The binder, a nanobody, covers a surface of bacterial dihydrofolate reductase made of neighbouring β-strands, the charged segments near both ends of the chain, and the edge of a helix. All structures and effects described here are predicted, and none rests on measurement.

The target sequence is: MNNKREKKIVAIWAEDDRHLIGVKGSLPWHLPKELNHFKEMTMGQALLMGRVTFDGMNRRVLPGRDTLILTHDPQFKAEGVSIVHSVPEALSWYRQQDKSLFIVGGASIYKAFESYYDKIIKTSVHGQFEGDTYFPLRDFSSFQEISQAFFEKDENNSHDFTVTVLEKKE

The starting nanobody is: EVQLVESGGGVVQPGGSLRLSCVASRITGGPAAMAWYRQTPGNQRDWLATIQINGRTLYADSVKGRFTVSRDNAKNTVYLQMNSLRPEDTALYYCRDVFFDYWGQGTLVTVSS

Backbone model:
């Protein structure tokens, strides 16, 4: 009997106690365990991000993952990525292949997909940081919490964090 | 790749008990959370319980107090102990790797007199 892997549209993000997700296109913290969590979840899959998030990564294409950039700019070009200009175009891409699509920011991109998430993987970094970009959604009543895992700080990770998985209800 | 194989399903009378097993080919990275679901014909799969590699558990309200999830990490096995079974518990039961979205093929539980 063959096991099957089921593709999903997934919101994945990390936020602090006040829902902060960024400062000028970058993360306000450095937590290697949390970065490794992100890598493990997304490896072999597809990422969708906005241009601001991509620029904040110095336009680095993360190895082992397909990268889609959502932008209204019809002339935007970059090596190693696929470019989509609308949510329907991104969804068409998703339907034509077998990988999960991870929505990875920024704030406007998370909001643009708000009705399409099958699954949410949220990291809550236990602390308060200074920054300028906040996660835009607050109402998760259509989702069921199905997992919660705590990670302690250590010599290389200055803050505790909790990973919560939510799944779209029927 | 992770392969999940459920077993232990069968026919049981109301009020009875069954213990289901799910053997994984390996424990995944990260939190390594495993979950149980059930499905009746024509319906979506319903989440029942999750267990993490460290043994912490979370249950759906519909089964809390009747079902217990556990794991044996040395055997890469997760269990679902089902007590006080009712006819509405009749379903195909699946295990799932929560983070990587692998599913088993399911094991059938029938509760009837």
């Amino acid at each position: 009997m063959n096991n099957k892997r089921e593709k999903k549209i997934v919101a994945i993000w990390a936020e602090d106690d006040r829902h902060l997700i960024g400062v000028k296109g970058s993360l306000p913290w450095h937590l290697p365990k949390e970065l490794n969590h992100f890598k493990e979840m997304t490896m072999g899959q597809a990422l969708l991000m906005g241009r601001v998030t991509f620029d904040g990564m110095n336009r680095r294409v993360l190895p082992g993952r397909d990268t889609l950039i959502l932008t209204h700019d019809p002339q935007f070009k970059a090596e190693g990525v696929s470019i989509v200009h609308s949510v329907p175009e991104a969804l068409s891409w998703y339907r034509q292949q077998d990988k999960s699509l991870f929505i990875v920011g920024g704030a406007s991109i998370y909001k643009a997909f708000e009705s399409y998430y099958d699954k949410i993987i949220k990291t809550s970094v236990h602390g308060q940081f200074e920054g300028d970009t906040y996660f835009p959604l607050r109402d998760f009543s259509s989702f069921q919490e199905i997992s919660q895992a705590f990670f302690e700080k250590d010599e290389n990770n200055s803050h505790d964090f909790t990973v919560t998985v939510l799944e779209k209800k029927e | 790749e992770v392969q999940l194989v459920e077993s232990g399903g069968g026919v049981v009378q109301p009020g009875g008990s069954l213990r289901l097993s799910c053997v994984a080919s390996r424990i995944t990275g990260g939190p390594a959370a495993m979950a149980w679901y059930r499905q009746t014909p024509g319906n979506q799969r319903d989440w029942l319980a999750t267990i993490q590699i460290n043994g912490r558990t979370l249950y759906a309200d519909s089964v809390k107090g009747r079902f217990t999830v556990s794991r044996d990490n040395a055997k890469n096995t997760v269990y679902l102990q089902m007590n006080s079974l009712r006819p509405e518990d009749t379903a195909l039961y699946y295990c799932r790797d929560v983070f990587f979205d692998y599913w088993g093929q399911g094991t059938l539980v029938t509760v009837s007199s």

Residues are numbered sequentially along each chain, not by an antibody scheme. At the outset, the binder's CDR2 lies along the target strand from Glu145 to Ala149, while CDR3 reaches Met41, Lys119 and the target's N-terminal segment. Each variant carries one mutation in the running best and is compared with it. Only mutations that come out ahead are carried forward.

The first variant changes Phe99 to Val in CDR3. The phenylalanine rests against target Met41, Ile121, Val163 and Val165, and its backbone hydrogen-bonds to Lys119. The variant is superior by the score and becomes the running best. Valine retains only the Met41 contact and the backbone bond, so the contacts do not explain the gain. Perhaps the smaller side chain lets the loop settle more easily.

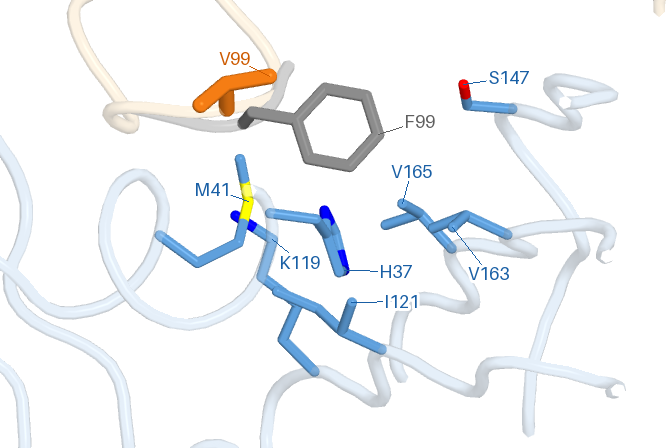
Phe99 to Val near Met41, Lys119 and Ile121, with the old side chain in gray, the new one in orange and target residues in blue. Throughout, dashed lines are the polar contacts of just the one model drawn; the text goes by what most predictions agree on, which may be fewer bonds.

In CDR2, Gln52 hydrogen-bonds to target Ser147 and the backbone of Gln148. Mutating Gln52 to Glu is predicted to boost binding greatly, and the mutation is kept. Glutamate makes both bonds and also packs against Ser147. A carboxylate of nearly the same shape may be a better hydrogen-bond acceptor here, although the contacts change little for so large an effect.

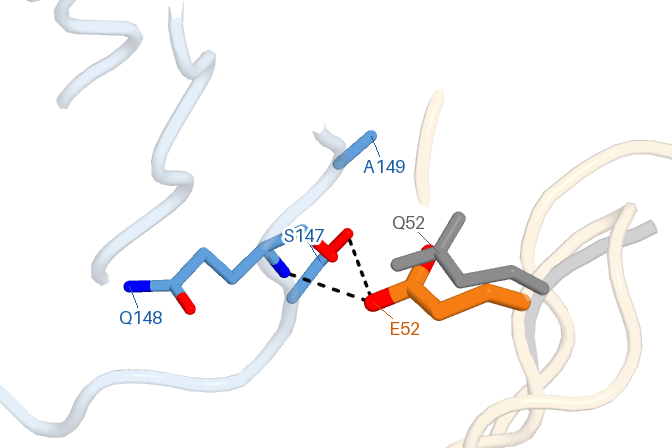
Gln52 to Glu beside target Ser147, Gln148 and Ala149.

The next mutation is Asp101 to Tyr in CDR3. The aspartate forms a salt bridge with target Lys119, lies against Lys8 and shares a backbone-to-backbone hydrogen bond with Glu6. This variant comes out far behind in the prediction. Tyrosine preserves the backbone bond and touches all three residues, but the salt bridge is gone. Packing is probably a poor substitute for a negative charge beside two lysines.

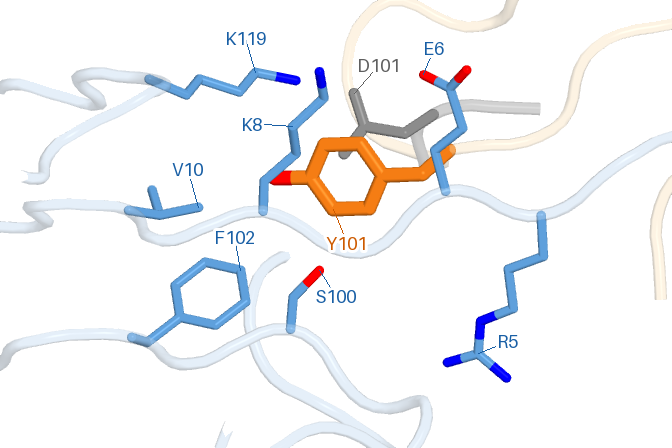
Asp101 to Tyr near target Glu6, Lys8 and Lys119.

Its neighbour in the binder, Tyr102, leans on target Arg5. With Tyr102 to Gln, the nanobody is predicted to bind much more weakly. Glutamine still touches Arg5, and binder Arg56 gains a hydrogen bond to the backbone of target Gln148, but Val99 loses its bond to Lys119. An aromatic ring may offer the arginine a better surface than a flexible amide does.

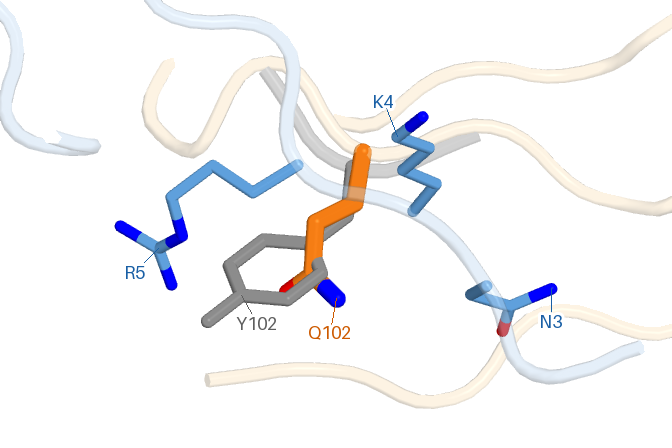
Tyr102 to Gln beside target Asn3, Lys4 and Arg5.

Glu52 to Tyr replaces the newly introduced CDR2 residue that bonds to target Ser147 and Gln148. The result is greatly inferior by the score. The variant cannot be placed on the target with confidence, so its contacts are unknown. A bulky, neutral ring plausibly cannot reproduce the glutamate's hydrogen bonds to the strand.

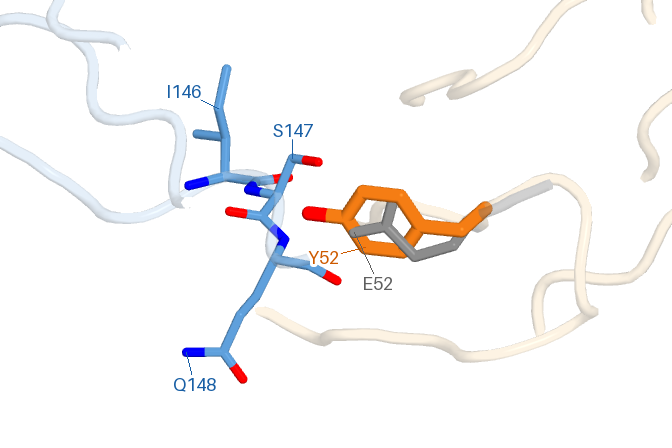
Glu52 to Tyr, with the variant laid onto the earlier design's pose, near target Ile146, Ser147 and Gln148.

In the running best, Phe100 of CDR3 only grazes target Arg5 and Glu40. Changing Phe100 to Gln puts the variant ahead in the prediction, and it becomes the new running best. Glutamine makes just a faint contact with Arg5, so no new interaction accounts for the gain. The position may be largely exposed, where a polar group suits better than a hydrophobic ring.

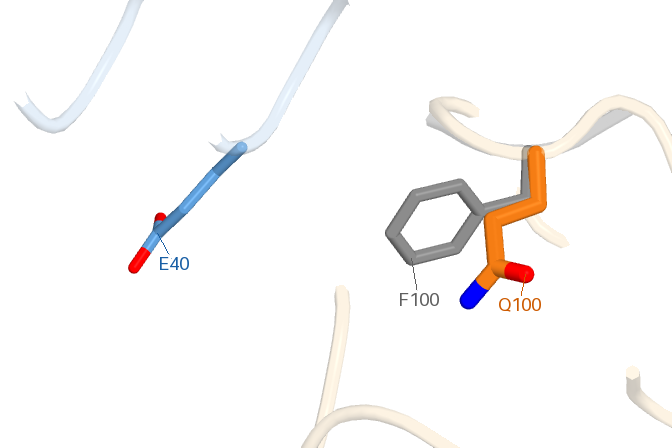
Phe100 to Gln near target Glu40.

Another variant takes Asp101 to Gln, altering the binder residue that meets target Glu6, Lys8 and Lys119. The mutation is predicted to diminish binding sharply. Glutamine merely brushes these residues, with neither the salt bridge nor the backbone bond, and binder Val99 also lets go of Lys119. Polarity without charge appears insufficient here.

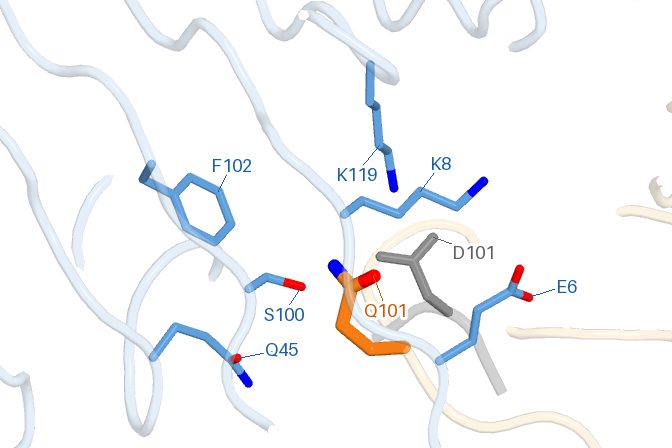
Asp101 to Gln near target Glu6, Lys8, Gln45 and Lys119.

Tyr102 to Asp puts an acid in place of the binder ring that rests on target Arg5. In the prediction, this variant falls far behind. Aspartate does form a salt bridge with Arg5, and the backbone of binder Gln100 gains a hydrogen bond to the same residue. These additions do not explain the outcome, but an exposed ion pair may be worth less than the broad face of the ring.

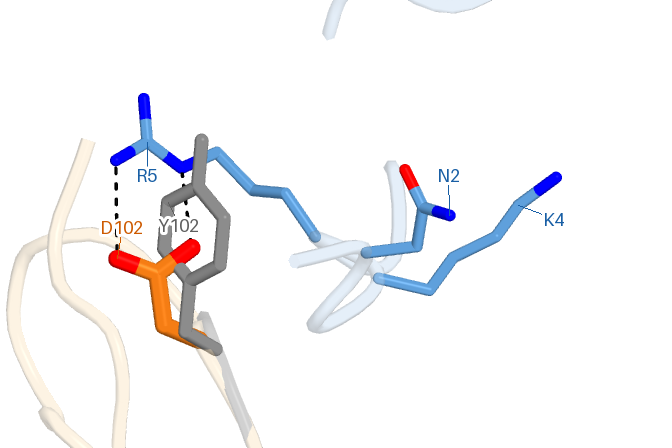
Tyr102 to Asp beside target Asn2, Lys4 and Arg5.

In CDR1, Ala33 scarcely reaches target Ser147. The variant with Ala33 to Arg is inferior by the score. Arginine hydrogen-bonds to Ser147, and binder Leu58 gains contact with target Ile146, so the loss is not evident from the contacts. Fitting a long, charged side chain here may cost more than the bond returns.

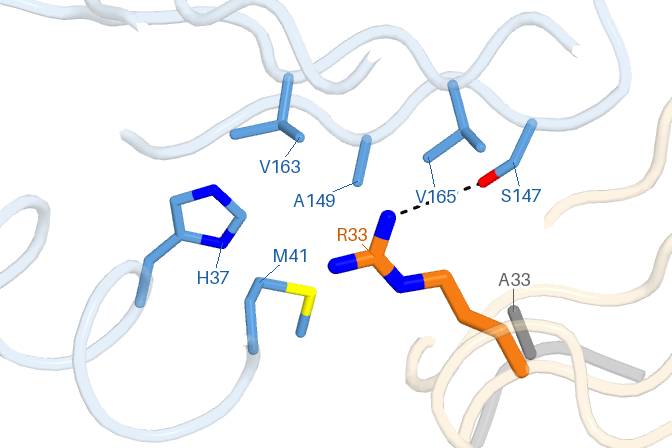
Ala33 to Arg near target Met41, Ser147 and Ala149.

Thr50 of CDR2 hydrogen-bonds to the backbone of target Ile146 and fits against Ile146 and Ser147. Mutating Thr50 to Arg is predicted to diminish binding greatly. No reliable binding geometry emerges. The threonine sits close to the strand, which probably leaves little room for arginine.

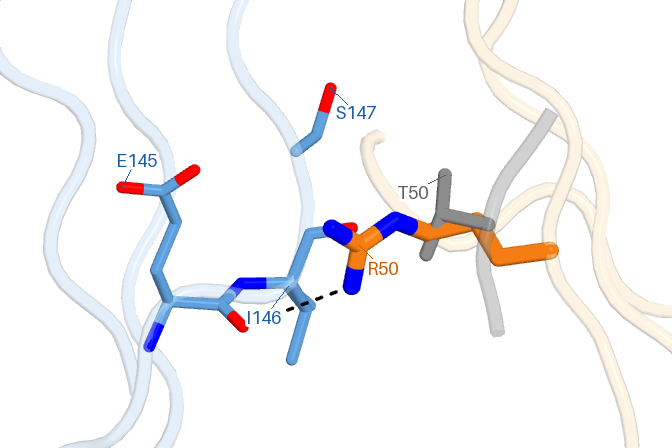
Thr50 to Arg beside target Glu145, Ile146 and Ser147.

Tyr102 to His exchanges the binder's ring on target Arg5 for a smaller one. The variant comes out behind in the prediction, though by less than the glutamine and aspartate variants did. Histidine touches Asn3 as well as Arg5, while binder Val99 loses its bond to Lys119. The milder penalty fits a preference for an aromatic side chain, with tyrosine the best of those tried.

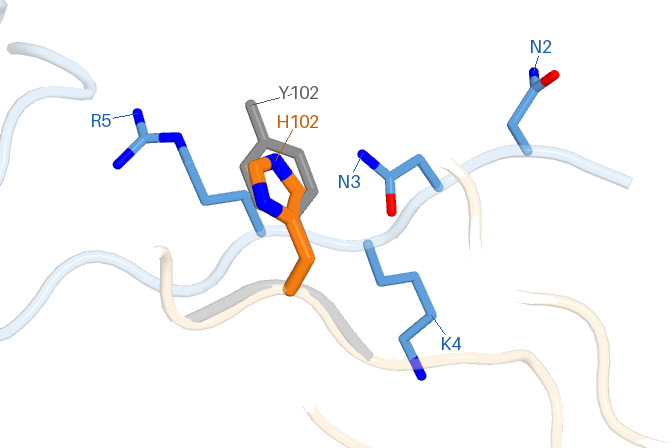
Tyr102 to His near target Asn3, Lys4 and Arg5.

Thr50 to Gly removes the binder side chain that lies against target Ile146 and Ser147. This design is predicted to bind far more weakly. Glycine hardly reaches Ile146 and makes no hydrogen bond to it, and more distant contacts, including the Val99 bond to target Lys119, disappear. Threonine thus seems to contribute something of its own, beyond being small.

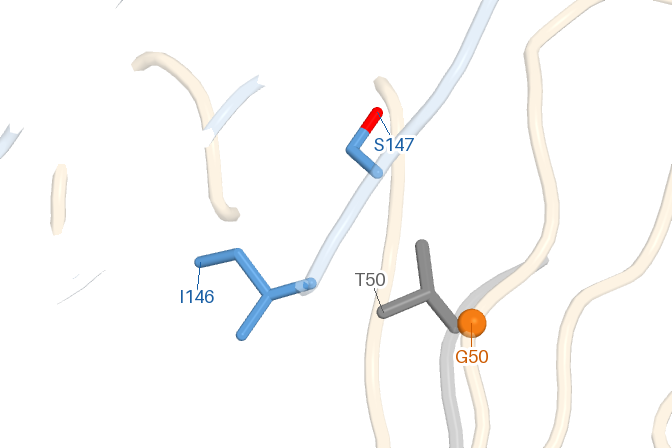
Thr50 to Gly beside target Ile146 and Ser147.

Binder Gln100 has only a glancing contact with target Arg5. Changing Gln100 to Leu gives a variant that is inferior by the score. Leucine is just as remote from the target, so the contacts offer no explanation. With both leucine and phenylalanine behind glutamine, the position seems to prefer a polar residue.

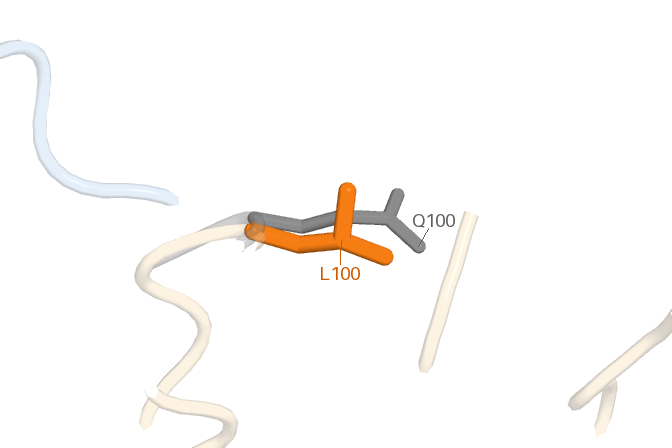
Gln100 to Leu, with no target residue close enough to be drawn.

Asp101 to Tyr is now tried with Gln100 present, again replacing the binder's partner for target Glu6, Lys8 and Lys119. The prediction places it far behind. Tyrosine packs against all three, but this time lacks the backbone bond to Glu6 as well as the salt bridge. Every replacement tried at this position removes the negative charge, making that the likeliest common cause.

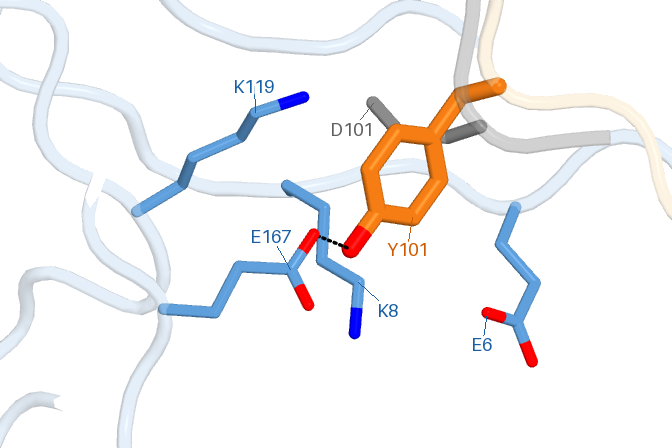
Asp101 to Tyr near target Glu6, Lys8, Lys119 and Glu167.

Thr50 to Met substitutes a flexible hydrophobic chain for the binder's hydrogen-bond partner of target Ile146. Predicted binding is much weaker. The placement of the nanobody becomes uncertain, possibly because methionine is too long and has no hydroxyl to offer the strand.

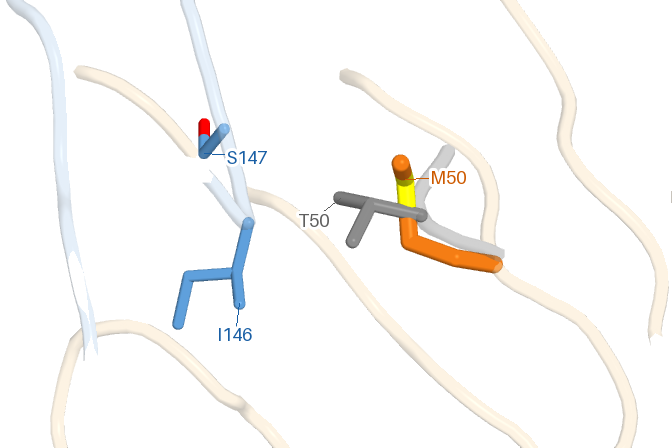
Thr50 to Met beside target Ile146 and Ser147.

With Thr50 to Asn, the binder residue against target Ile146 and Ser147 stays polar and fairly small. The variant is far inferior by the score. It too yields no dependable model of the complex. Hydrogen-bonding ability alone is apparently not enough, and the reach and branched shape of threonine may matter.

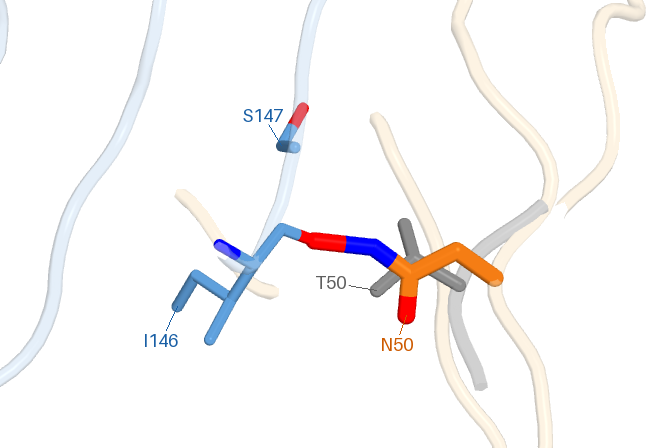
Thr50 to Asn next to target Ile146 and Ser147.

Thr50 to Phe brings an aromatic ring to the same contact with target Ile146 and Ser147. This mutation is predicted to diminish binding severely. Again the binder's position is unresolved, consistent with a site that accommodates neither extra bulk nor loss of the hydroxyl.

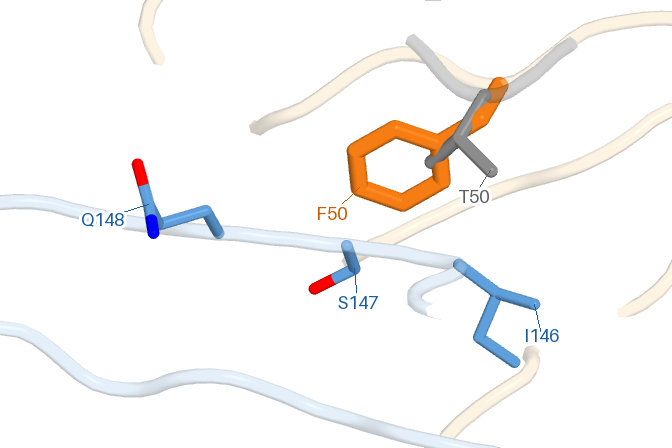
Thr50 to Phe near target Ile146, Ser147 and Gln148.

In CDR3, Val98 nestles against target Ile146 and Val165, and its backbone bonds to Lys119. The variant with Val98 to Met comes out far behind in the prediction. Methionine retains only the Ile146 contact, while binder Thr50 and Glu52 lose some of their packing on the strand. The longer side chain probably disturbs a close fit.

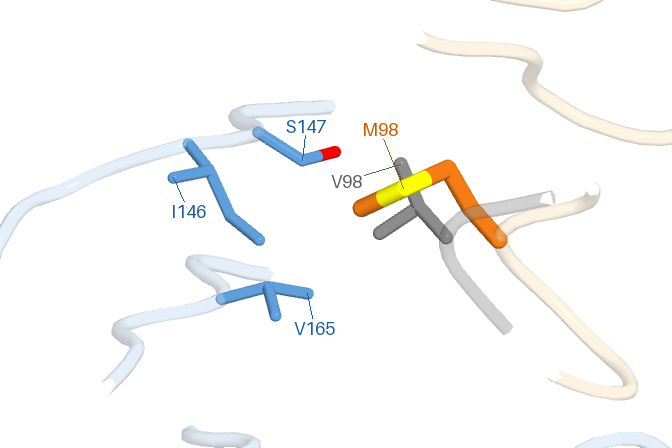
Val98 to Met near target Ile146, Ser147 and Val165.

The best design overall carries Phe99 to Val, Gln52 to Glu and Phe100 to Gln. It is far superior to the starting nanobody by the score, and its interface is modelled with confidence.

Its sequence is: EVQLVESGGGVVQPGGSLRLSCVASRITGGPAAMAWYRQTPGNQRDWLATIEINGRTLYADSVKGRFTVSRDNAKNTVYLQMNSLRPEDTALYYCRDVVQDYWGQGTLVTVSS

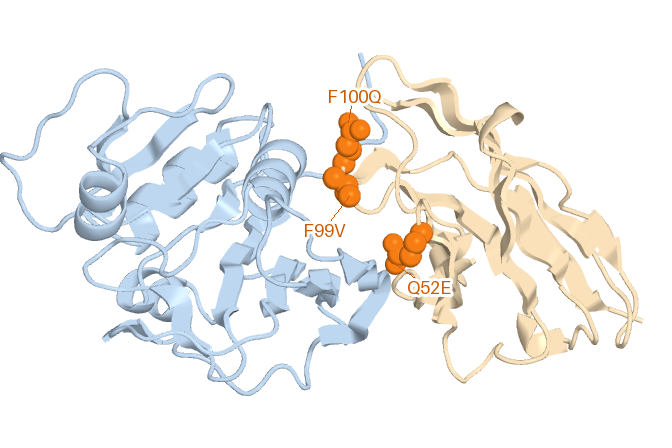
The final complex, with the target in pale blue, the binder in pale orange and side chains that differ from the start as orange spheres.

Against this target, the predictions favor closely fitting side chains along the strand from Ile146 to Gln148. Binder position 50 is best served by threonine, bonded to the target backbone, and position 52 by glutamate. In CDR3, they favor compact valines at 98, against target Ile146 and Val165, and at 99, against Met41. They also favor aspartate at 101 for target Lys119, tyrosine at 102 for Arg5, and a polar residue at the peripheral position 100. The binder's framework adds support that no variant tests, with Tyr37 on target Glu167, Arg45 and Trp103 on Glu6, and Trp47 on Gln144 and Ile146. The salt bridge from CDR3 Arg96 to target Glu167 is likewise untested.

The predictions disfavor larger side chains at binder positions 33, 50, 52 and 98, glycine at 50, hydrophobic residues at 100, loss of the charge at 101 and loss of the ring at 102. An added hydrogen bond or salt bridge does not by itself improve predicted binding on this surface, where size and shape appear to count as much as chemistry.